User: The target is large ribosomal subunit protein uL29 from an Armatimonadota bacterium.

Target sequence: MRLAQHRDQLRQSSTSELERMLQEERKNLFMARRDSATKQLENPRRMRQARKNIARILTFIRQRELESAKGNG

Starting minibinder: SLEEEIERRRERLERLKERIKRRIKKLKDEDDDEENIELLYDHFELIELIEKFVKKAKKSPKPSIIEEIESNIDFIEDVLEDIEEED

Co-folded model of the target and the binder:
């Protein structure tokens, strides 16, 4: 999946889809941390990429939560 | 007081907004890392939404709203720290 398409997909995904994708990325981060500890830094790029993906997903989730609270109020 | 707690969060948001502006400028000056620049812009947009909620919260202060604002501030701070560690 291309980088620009991934961000567009996140922007159009529902909150529940984003939460599912968040759990997968947290699992990816855990695996990358275990691989890095075992291989002495061979996966620093994977770990940073997982953190960035988590941050993107969380940003969109929080934006939707704030926008939804405005709609309700 | 709830108003003082809200004002403290507003001050933290201003500091985060300044940190993000400086980081974006640094990355643009280095012609570096388009992904981090886009990520920082996304968080800048989130801060602007939080600022609107801070203004709304001042008119009707509630502990739950303050907790939500604090949670979002903590999240943005964590992301910025991760980006700063890449340098």
């Amino acid at each position: 999946m291309r980088l620009a398409q991934h961000r567009d997909q996140l922007r159009q995904s529902s909150t529940s889809e984003l939460e599912r994708m968040l759990q997968e990325e947290r699992k990816n981060l855990f695996m990358a941390r275990r691989d890095s500890a075992t291989k002495q830094l061979e996966n620093p790029r994977r770990m940073r990429q997982a953190r960035k993906n988590i941050a993107r997903i969380l940003t969109f989730i929080r934006q939707r939560e704030l926008e939804s609270a405005k709609g309700n109020g | 007081s709830l108003e003082e707690e809200i004002e403290r969060r507003r001050e933290r948001l201003e500091r985060l907004k300044e940190r993000i502006k400086r980081r974006i400028k640094k990355l643009k000056d280095e012609d570096d890392d388009e992904e981090n620049i886009e990520l920082l812009y996304d968080h800048f947009e989130l801060i602007e939404l939080i600022e609107k909620f801070v203004k709304k919260a001042k008119k009707s202060p509630k502990p739950s709203i303050i907790e939500e604002i604090e949670s979002n501030i903590d999240f943005i701070e964590d992301v910025l720290e991760d980006i700063e560690e890449e340098d």

Model: The structures and binding effects here, however plausible, are computed rather than measured.

User: The first candidate is E68L in binder helix 3, where E68 sits near the target's similarly charged E65. What is the predicted verdict on binding?

Model: Favourable; predicted binding goes up. L68 rests against target L66, while binder D33 loses its salt bridge to target K52. Trading charge repulsion for a hydrophobic contact probably explains the gain. This candidate becomes the template, the best design so far, on which new swaps are made.

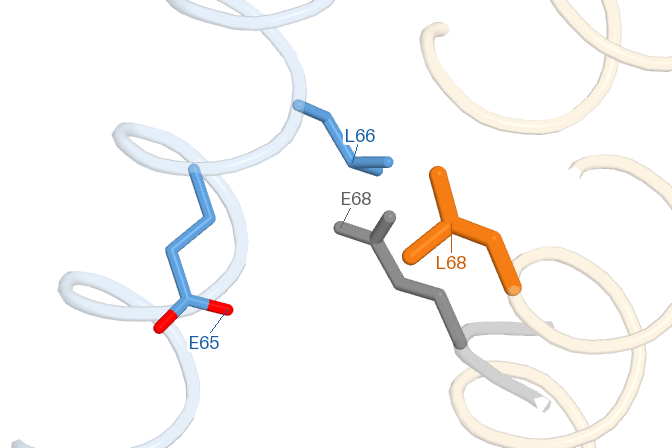
E68L beside target E65 and L66, with the old side chain gray, the new one orange and target residues blue. The close-ups each come from a single predicted structure, whose polar contacts are dashed; a bond that most other predictions lack is treated as absent in the text.

User: Binder E34, in helix 2, only grazes target L3. Classify modelled binding with E34D as increased, decreased or unchanged.

Model: Essentially unchanged in the model, so the template stays. D34 keeps the charge and the marginal contact with L3, so the shorter side chain probably matters little.

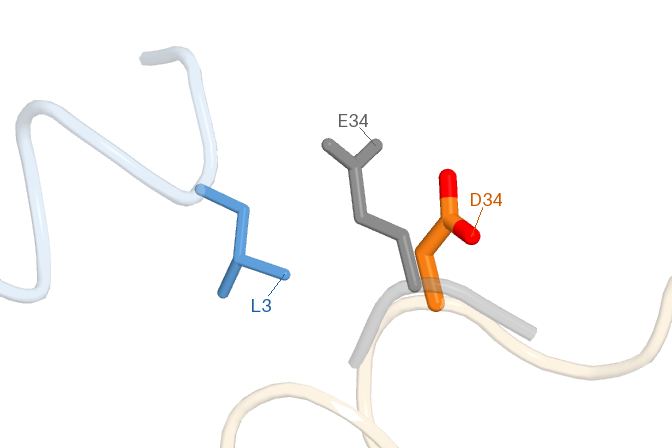
E34D with target L3.

User: In helix 2, E35 touches target L3, forms a salt bridge with R48 and hydrogen-bonds to Q49. Would E35N be a predicted gain or loss?

Model: A predicted loss, so E35 stays. N35 retains only the bond to Q49, and salt bridges rearrange elsewhere. Glutamate's reach and negative charge seem to suit this basic patch better than a short, neutral amide.

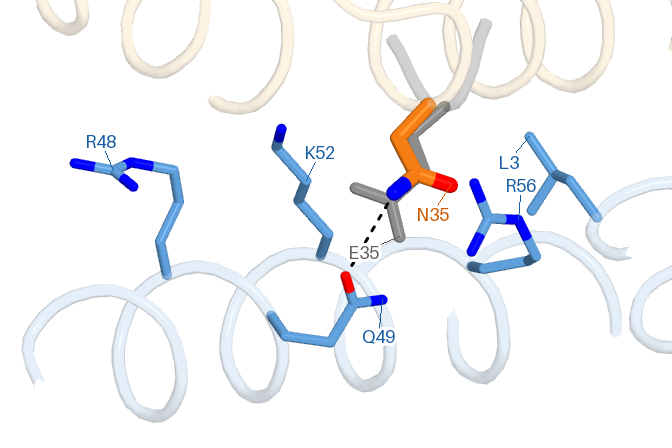
E35N among target L3, R48, Q49, K52 and R56.

User: F75, in helix 3, lies against target L58, T59 and R62. Where does F75V stand relative to the template?

Model: Behind it in predicted binding, and the swap is dropped. Valine may be too small to cover that surface while offering no polar bond in return, but its placement is uncertain, so the contacts cannot settle the reason.

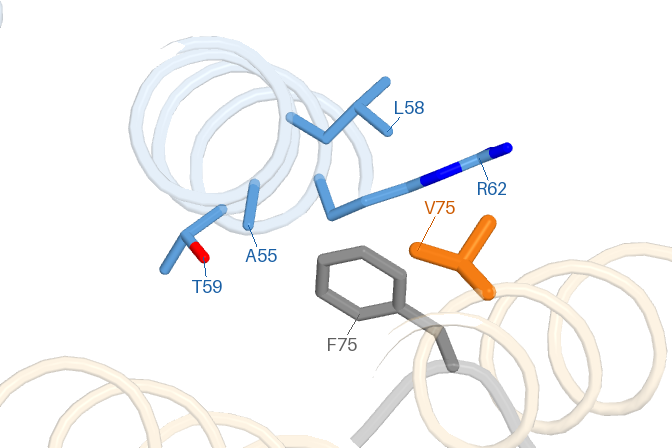
F75V facing target A55, L58, T59 and R62.

User: F75T replaces the same ring over target L58, T59 and R62. How does binding shift, if at all?

Model: It isn't predicted to shift appreciably. T75 touches L58 and hydrogen-bonds to R62, which loses its bond to binder N72. Threonine is about valine's size, so its hydroxyl may be what compensates for the missing ring. The template keeps F75.

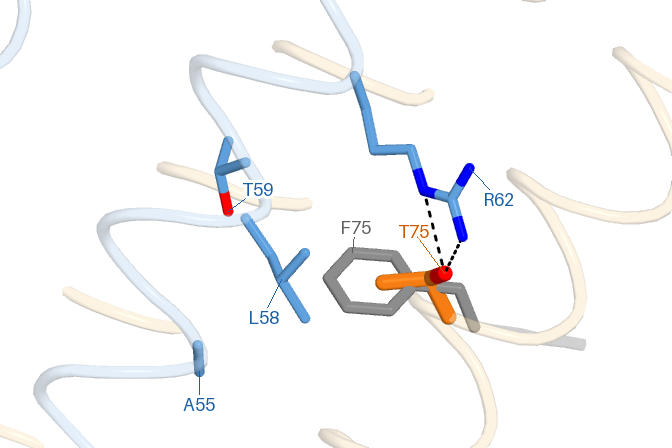
F75T facing target A55, L58, T59 and R62.

User: L49, in helix 2, contacts target Q63, L66 and E67. Does L49K weaken or strengthen the association?

Model: It strengthens the predicted association and joins the template. K49 keeps only the Q63 contact. Elsewhere, binder L39 and H43 gain packing, binder D42 pairs with target R56, and binder K52 no longer sits near target K70, though some hydrogen bonds disappear. The benefit may come from these adjustments or from placing a positive charge near target E67.

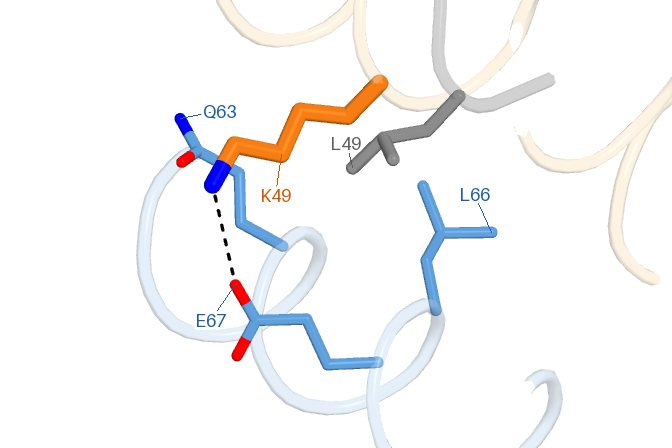
L49K with target Q63, L66 and E67.

User: E86, in helix 3, forms salt bridges with target R48 and K52. What verdict would you give E86D?

Model: Unfavourable; computed binding goes down, so E86 remains. D86 keeps those bridges and also leans on R48, so its own contacts don't explain the drop. The shorter acid may force the reshuffling of salt bridges seen elsewhere.

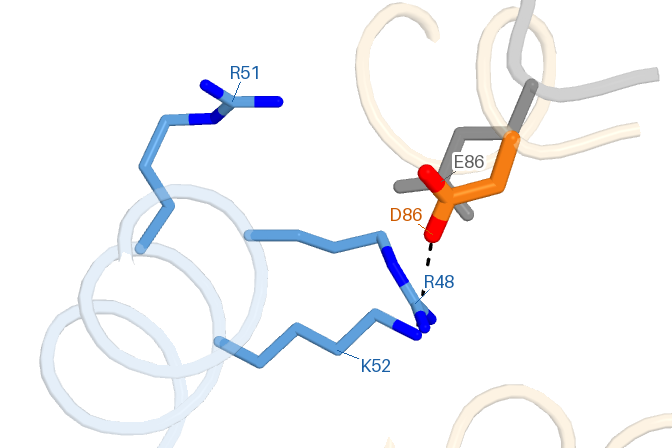
E86D near target R48, R51 and K52.

User: S71, in helix 3, hydrogen-bonds to target R62. Is binding increased, decreased or unchanged with S71K?

Model: Decreased, by prediction, and S71 stays. K71 makes a salt bridge with target E65 but lays its positive charge alongside R62, which no longer hydrogen-bonds to this position or to binder N72. Disturbing that arginine probably costs more than the new bridge returns.

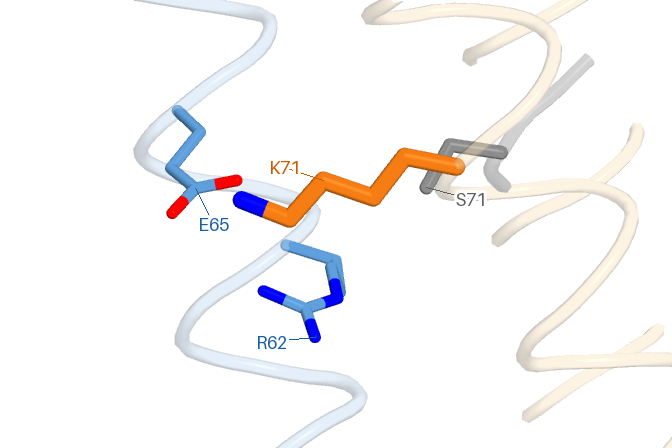
S71K with target R62 and E65.

User: Helix 2's H43 touches target A55 and T59, while F75 covers those plus L58 and R62. Would H43R with F75D be a gain or a loss?

Model: A loss in modelled binding, and neither swap is kept. R43 hydrogen-bonds to T59 and the A55 backbone, and D75 forms a salt bridge with R62. These polar links may not repay the lost ring packing and the cost of partly burying charges, but neither swap can be blamed individually.

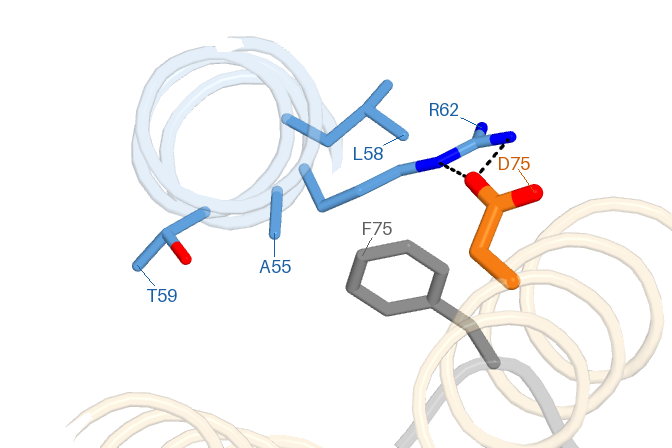
F75D with target A55, L58, T59 and R62.

User: In binder helix 2, D42 forms salt bridges with target R7 and R56, and binder K56 touches target K70. Where does a candidate with D42L and K56E stand?

Model: Ahead of the template in predicted binding, so both swaps carry forward. L42 nestles against target R56, T59 and F60, while E56 only brushes K70. Leucine may exploit the nonpolar surface around F60, and glutamate may suit the target's positive charge, but their contributions cannot be separated.

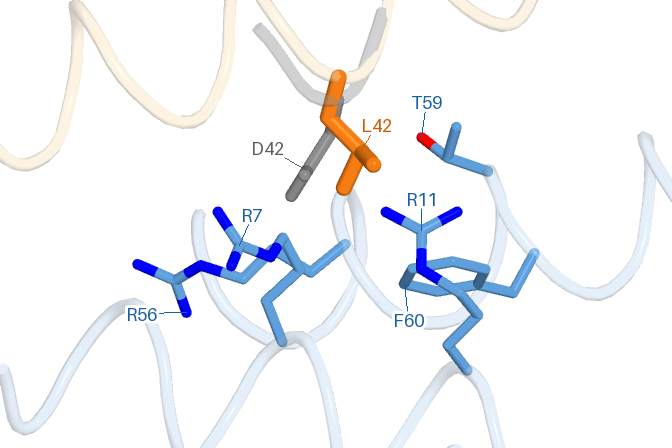
D42L among target R7, R11, R56, T59 and F60.

User: Helix 2's F53 rests on target L66, A69 and K70, and helix 3's D82 grazes target R51. How does binding shift with F53Y plus D82N?

Model: It shifts sharply downward in the prediction, and both are discarded. Y53 still touches L66 and hydrogen-bonds to the L66 and K70 backbones, but no longer packs against A69 or K70. N82 remains marginal, and binder E86 loses its bridge to target K52. A hydroxyl in a nonpolar patch, the removal of an acid, or both could be responsible.

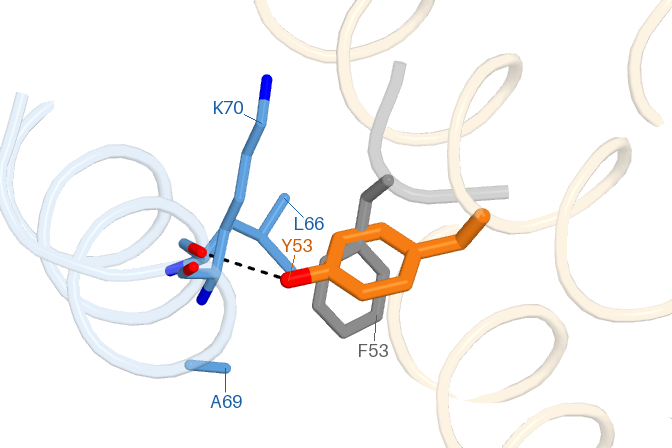
F53Y against target L66, A69 and K70.

User: Helix 2's E38 skims target L3 and R7, and F75 covers target L58, T59 and R62. Does E38L with F75M weaken or strengthen the association?

Model: It is expected to do neither, so the template holds. L38 settles against L3, while M75 reaches L58 and R62 but not T59. Flexible methionine may replace much of the ring's packing, or the swaps may offset each other.

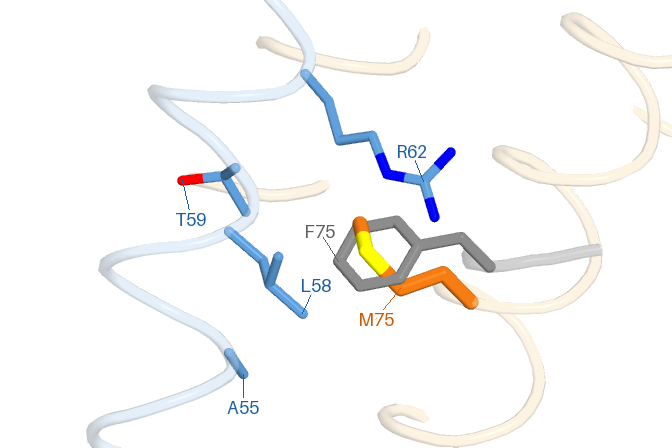
F75M with target A55, L58, T59 and R62.

User: P63, in binder helix 3, has no lasting contact with the target. What is your verdict on P63K?

Model: Neutral; predicted binding is flat, and P63 stays. Lysine finds no steady partner either, probably because the position lies away from the interface.

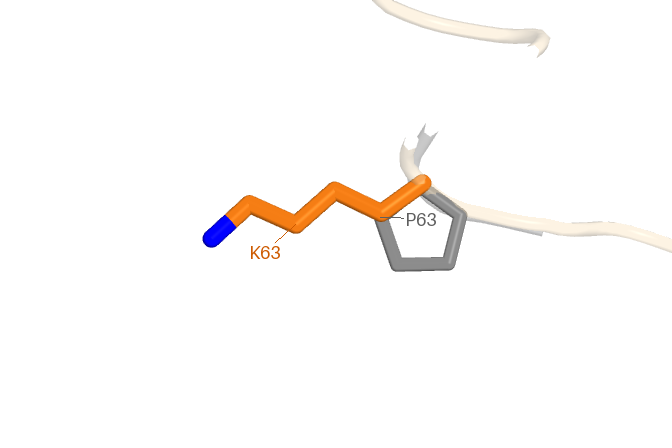
P63K, with no target residue close enough to draw.

User: I6, in helix 1, makes no persistent target contact, while H43 touches target A55 and hydrogen-bonds to T59. Classify the effect of I6L with H43Q.

Model: Predicted binding is increased, and both enter the template. Q43 keeps the T59 bond without the A55 packing, and L6 stays off the interface. The contacts don't explain the gain. Glutamine might bond more comfortably, or leucine might favour the binder's helical fold, but neither is isolated.

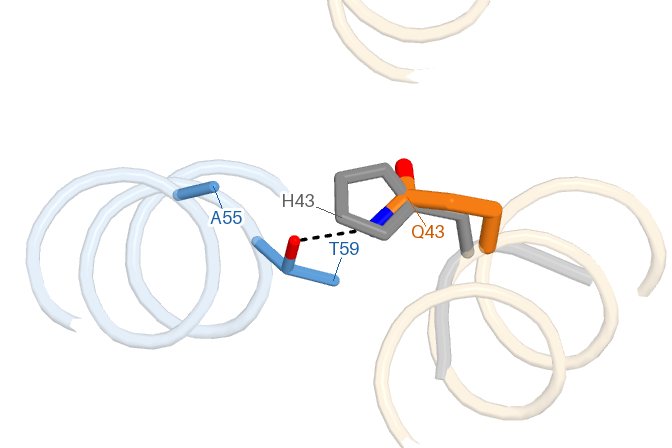
H43Q beside target A55 and T59.

User: Back in helix 2, E34 still scarcely reaches target L3. Would E34V be a gain or a loss?

Model: Neither one, as modelled, so E34 remains. V34 is just as peripheral to L3. Together with E34D, this suggests that neither charge nor shape matters much here.

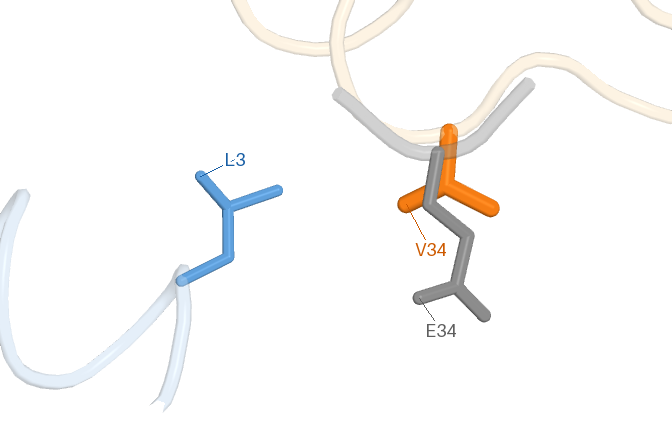
E34V with target L3.

User: In helix 2, L39 lies on target A55 and R56, while binder E45 pairs with target R11 and hydrogen-bonds to Q63. Where does L39T with E45R stand?

Model: Behind the template in computed binding, so neither is adopted. T39 hardly reaches A55 and R56, and R45 has no stable partner. Reduced packing and a reversed charge near R11 are both plausible causes, in unknown proportion.

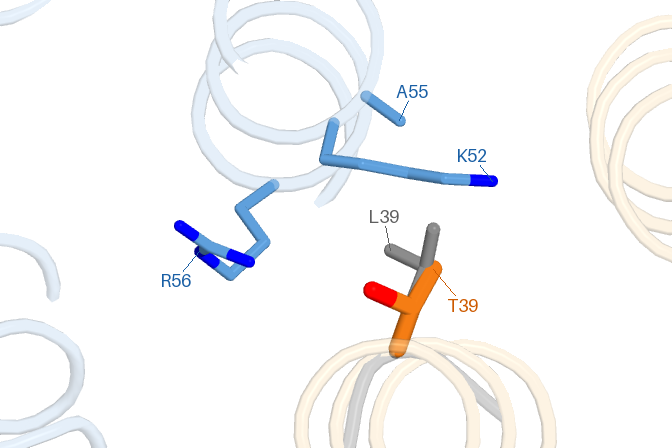
L39T near target K52, A55 and R56.

User: I83, in helix 3, makes only glancing contact with target K52. How does binding shift, if at all, with I83Y?

Model: Predicted binding shifts far downward, and I83 stays. Y83 makes no steady target contact. Binder D33 and E35 lose their salt bridges to target R48, as does binder D82 to target K52. The bulky ring may disturb the binder's own packing and displace those acids.

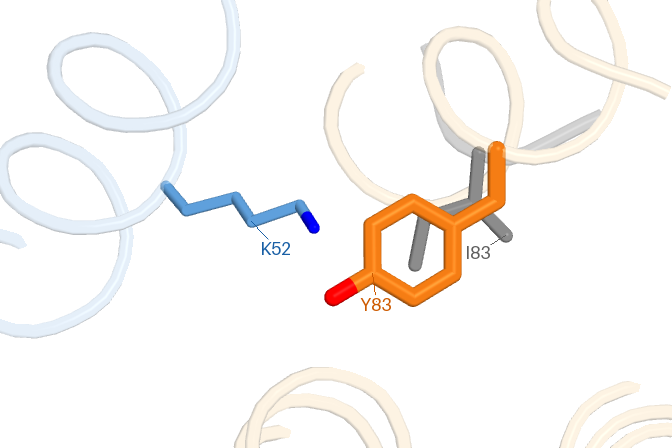
I83Y with target K52.

User: N72, in helix 3, lies against target R62 and hydrogen-bonds to it. Does N72A weaken or strengthen the association?

Model: Neither, according to the prediction, and the template keeps N72. A72 has little contact with R62, so the bond seems dispensable, perhaps because binder S71 and F75 still engage that arginine.

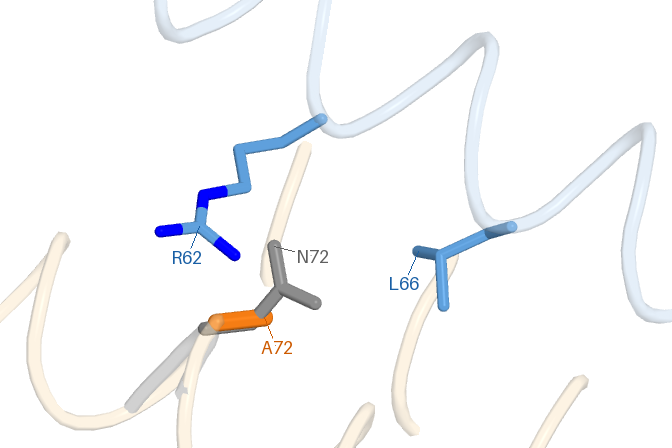
N72A near target R62 and L66.

User: L46, in helix 2, sits against target T59, R62 and Q63. What verdict would you give L46Q?

Model: Neutral; modelled binding is about flat, so L46 is retained. Q46 touches T59 and Q63 and adds a hydrogen bond to Q63, while binder E45 loses its own. The new bond may roughly balance what is given up.

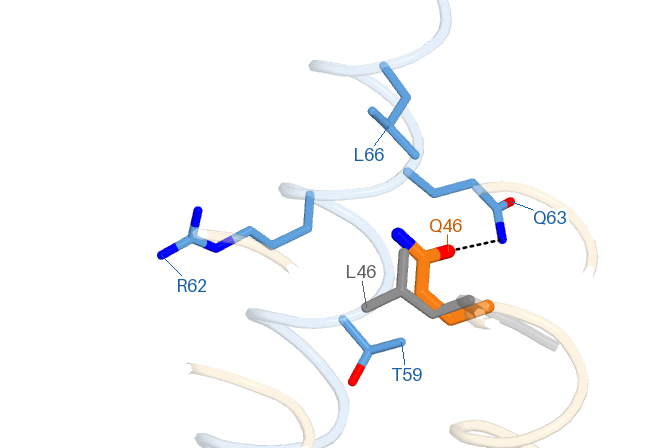
L46Q among target T59, R62, Q63 and L66.

User: Which design is best overall?

Model: The template carrying I6L, D42L, H43Q, L49K, K56E and E68L. It is predicted to bind far better than the starting design, and its interface is modelled with confidence.

Final sequence: SLEEELERRRERLERLKERIKRRIKKLKDEDDDEENIELLYLQFELIEKIEKFVKEAKKSPKPSIIELIESNIDFIEDVLEDIEEED

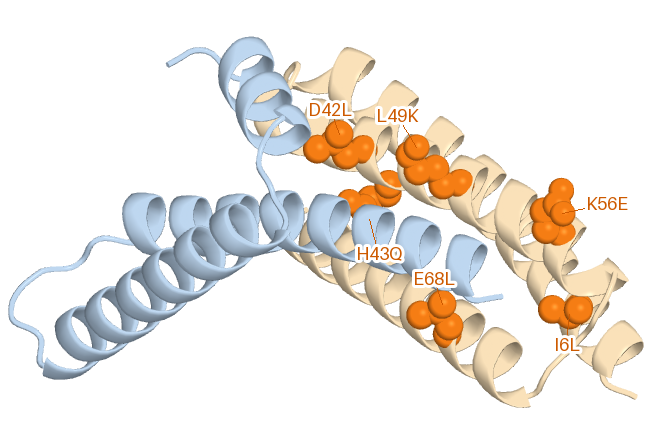
The final complex, with the target pale blue, the binder pale orange and side chains that differ from the start as orange spheres.

User: What does this target want from a binder?

Model: The predictions favour nonpolar packing from binder helices 2 and 3, bordered by acids. On the binder, L39 covers target A55 and R56, L42 reaches target F60, and F53 and L68 share target L66. Binder F75 spans target L58, T59 and R62; threonine is tolerated there, but valine lowers predicted binding.

Binder D33, E35, D82 and E86 meet the target's basic stretch of R48, R51, K52 and R56, with glutamate preferred over the shorter replacements tried at 35 and 86. Further along, binder E45 pairs with target R11, and binder K49 with target E67. Neutral hydrogen-bonding side chains suit binder positions 43 and 71, facing target T59 and R62. Binder positions 34, 46, 63 and 72 tolerate the swaps tried.

The predictions argue against an acid at binder position 68, lysine at 71 beside target R62, and a bulky ring at 83, even though that position hardly meets the target. They also disfavour F53Y with D82N, L39T with E45R, and H43R with F75D, each judged only as a pair.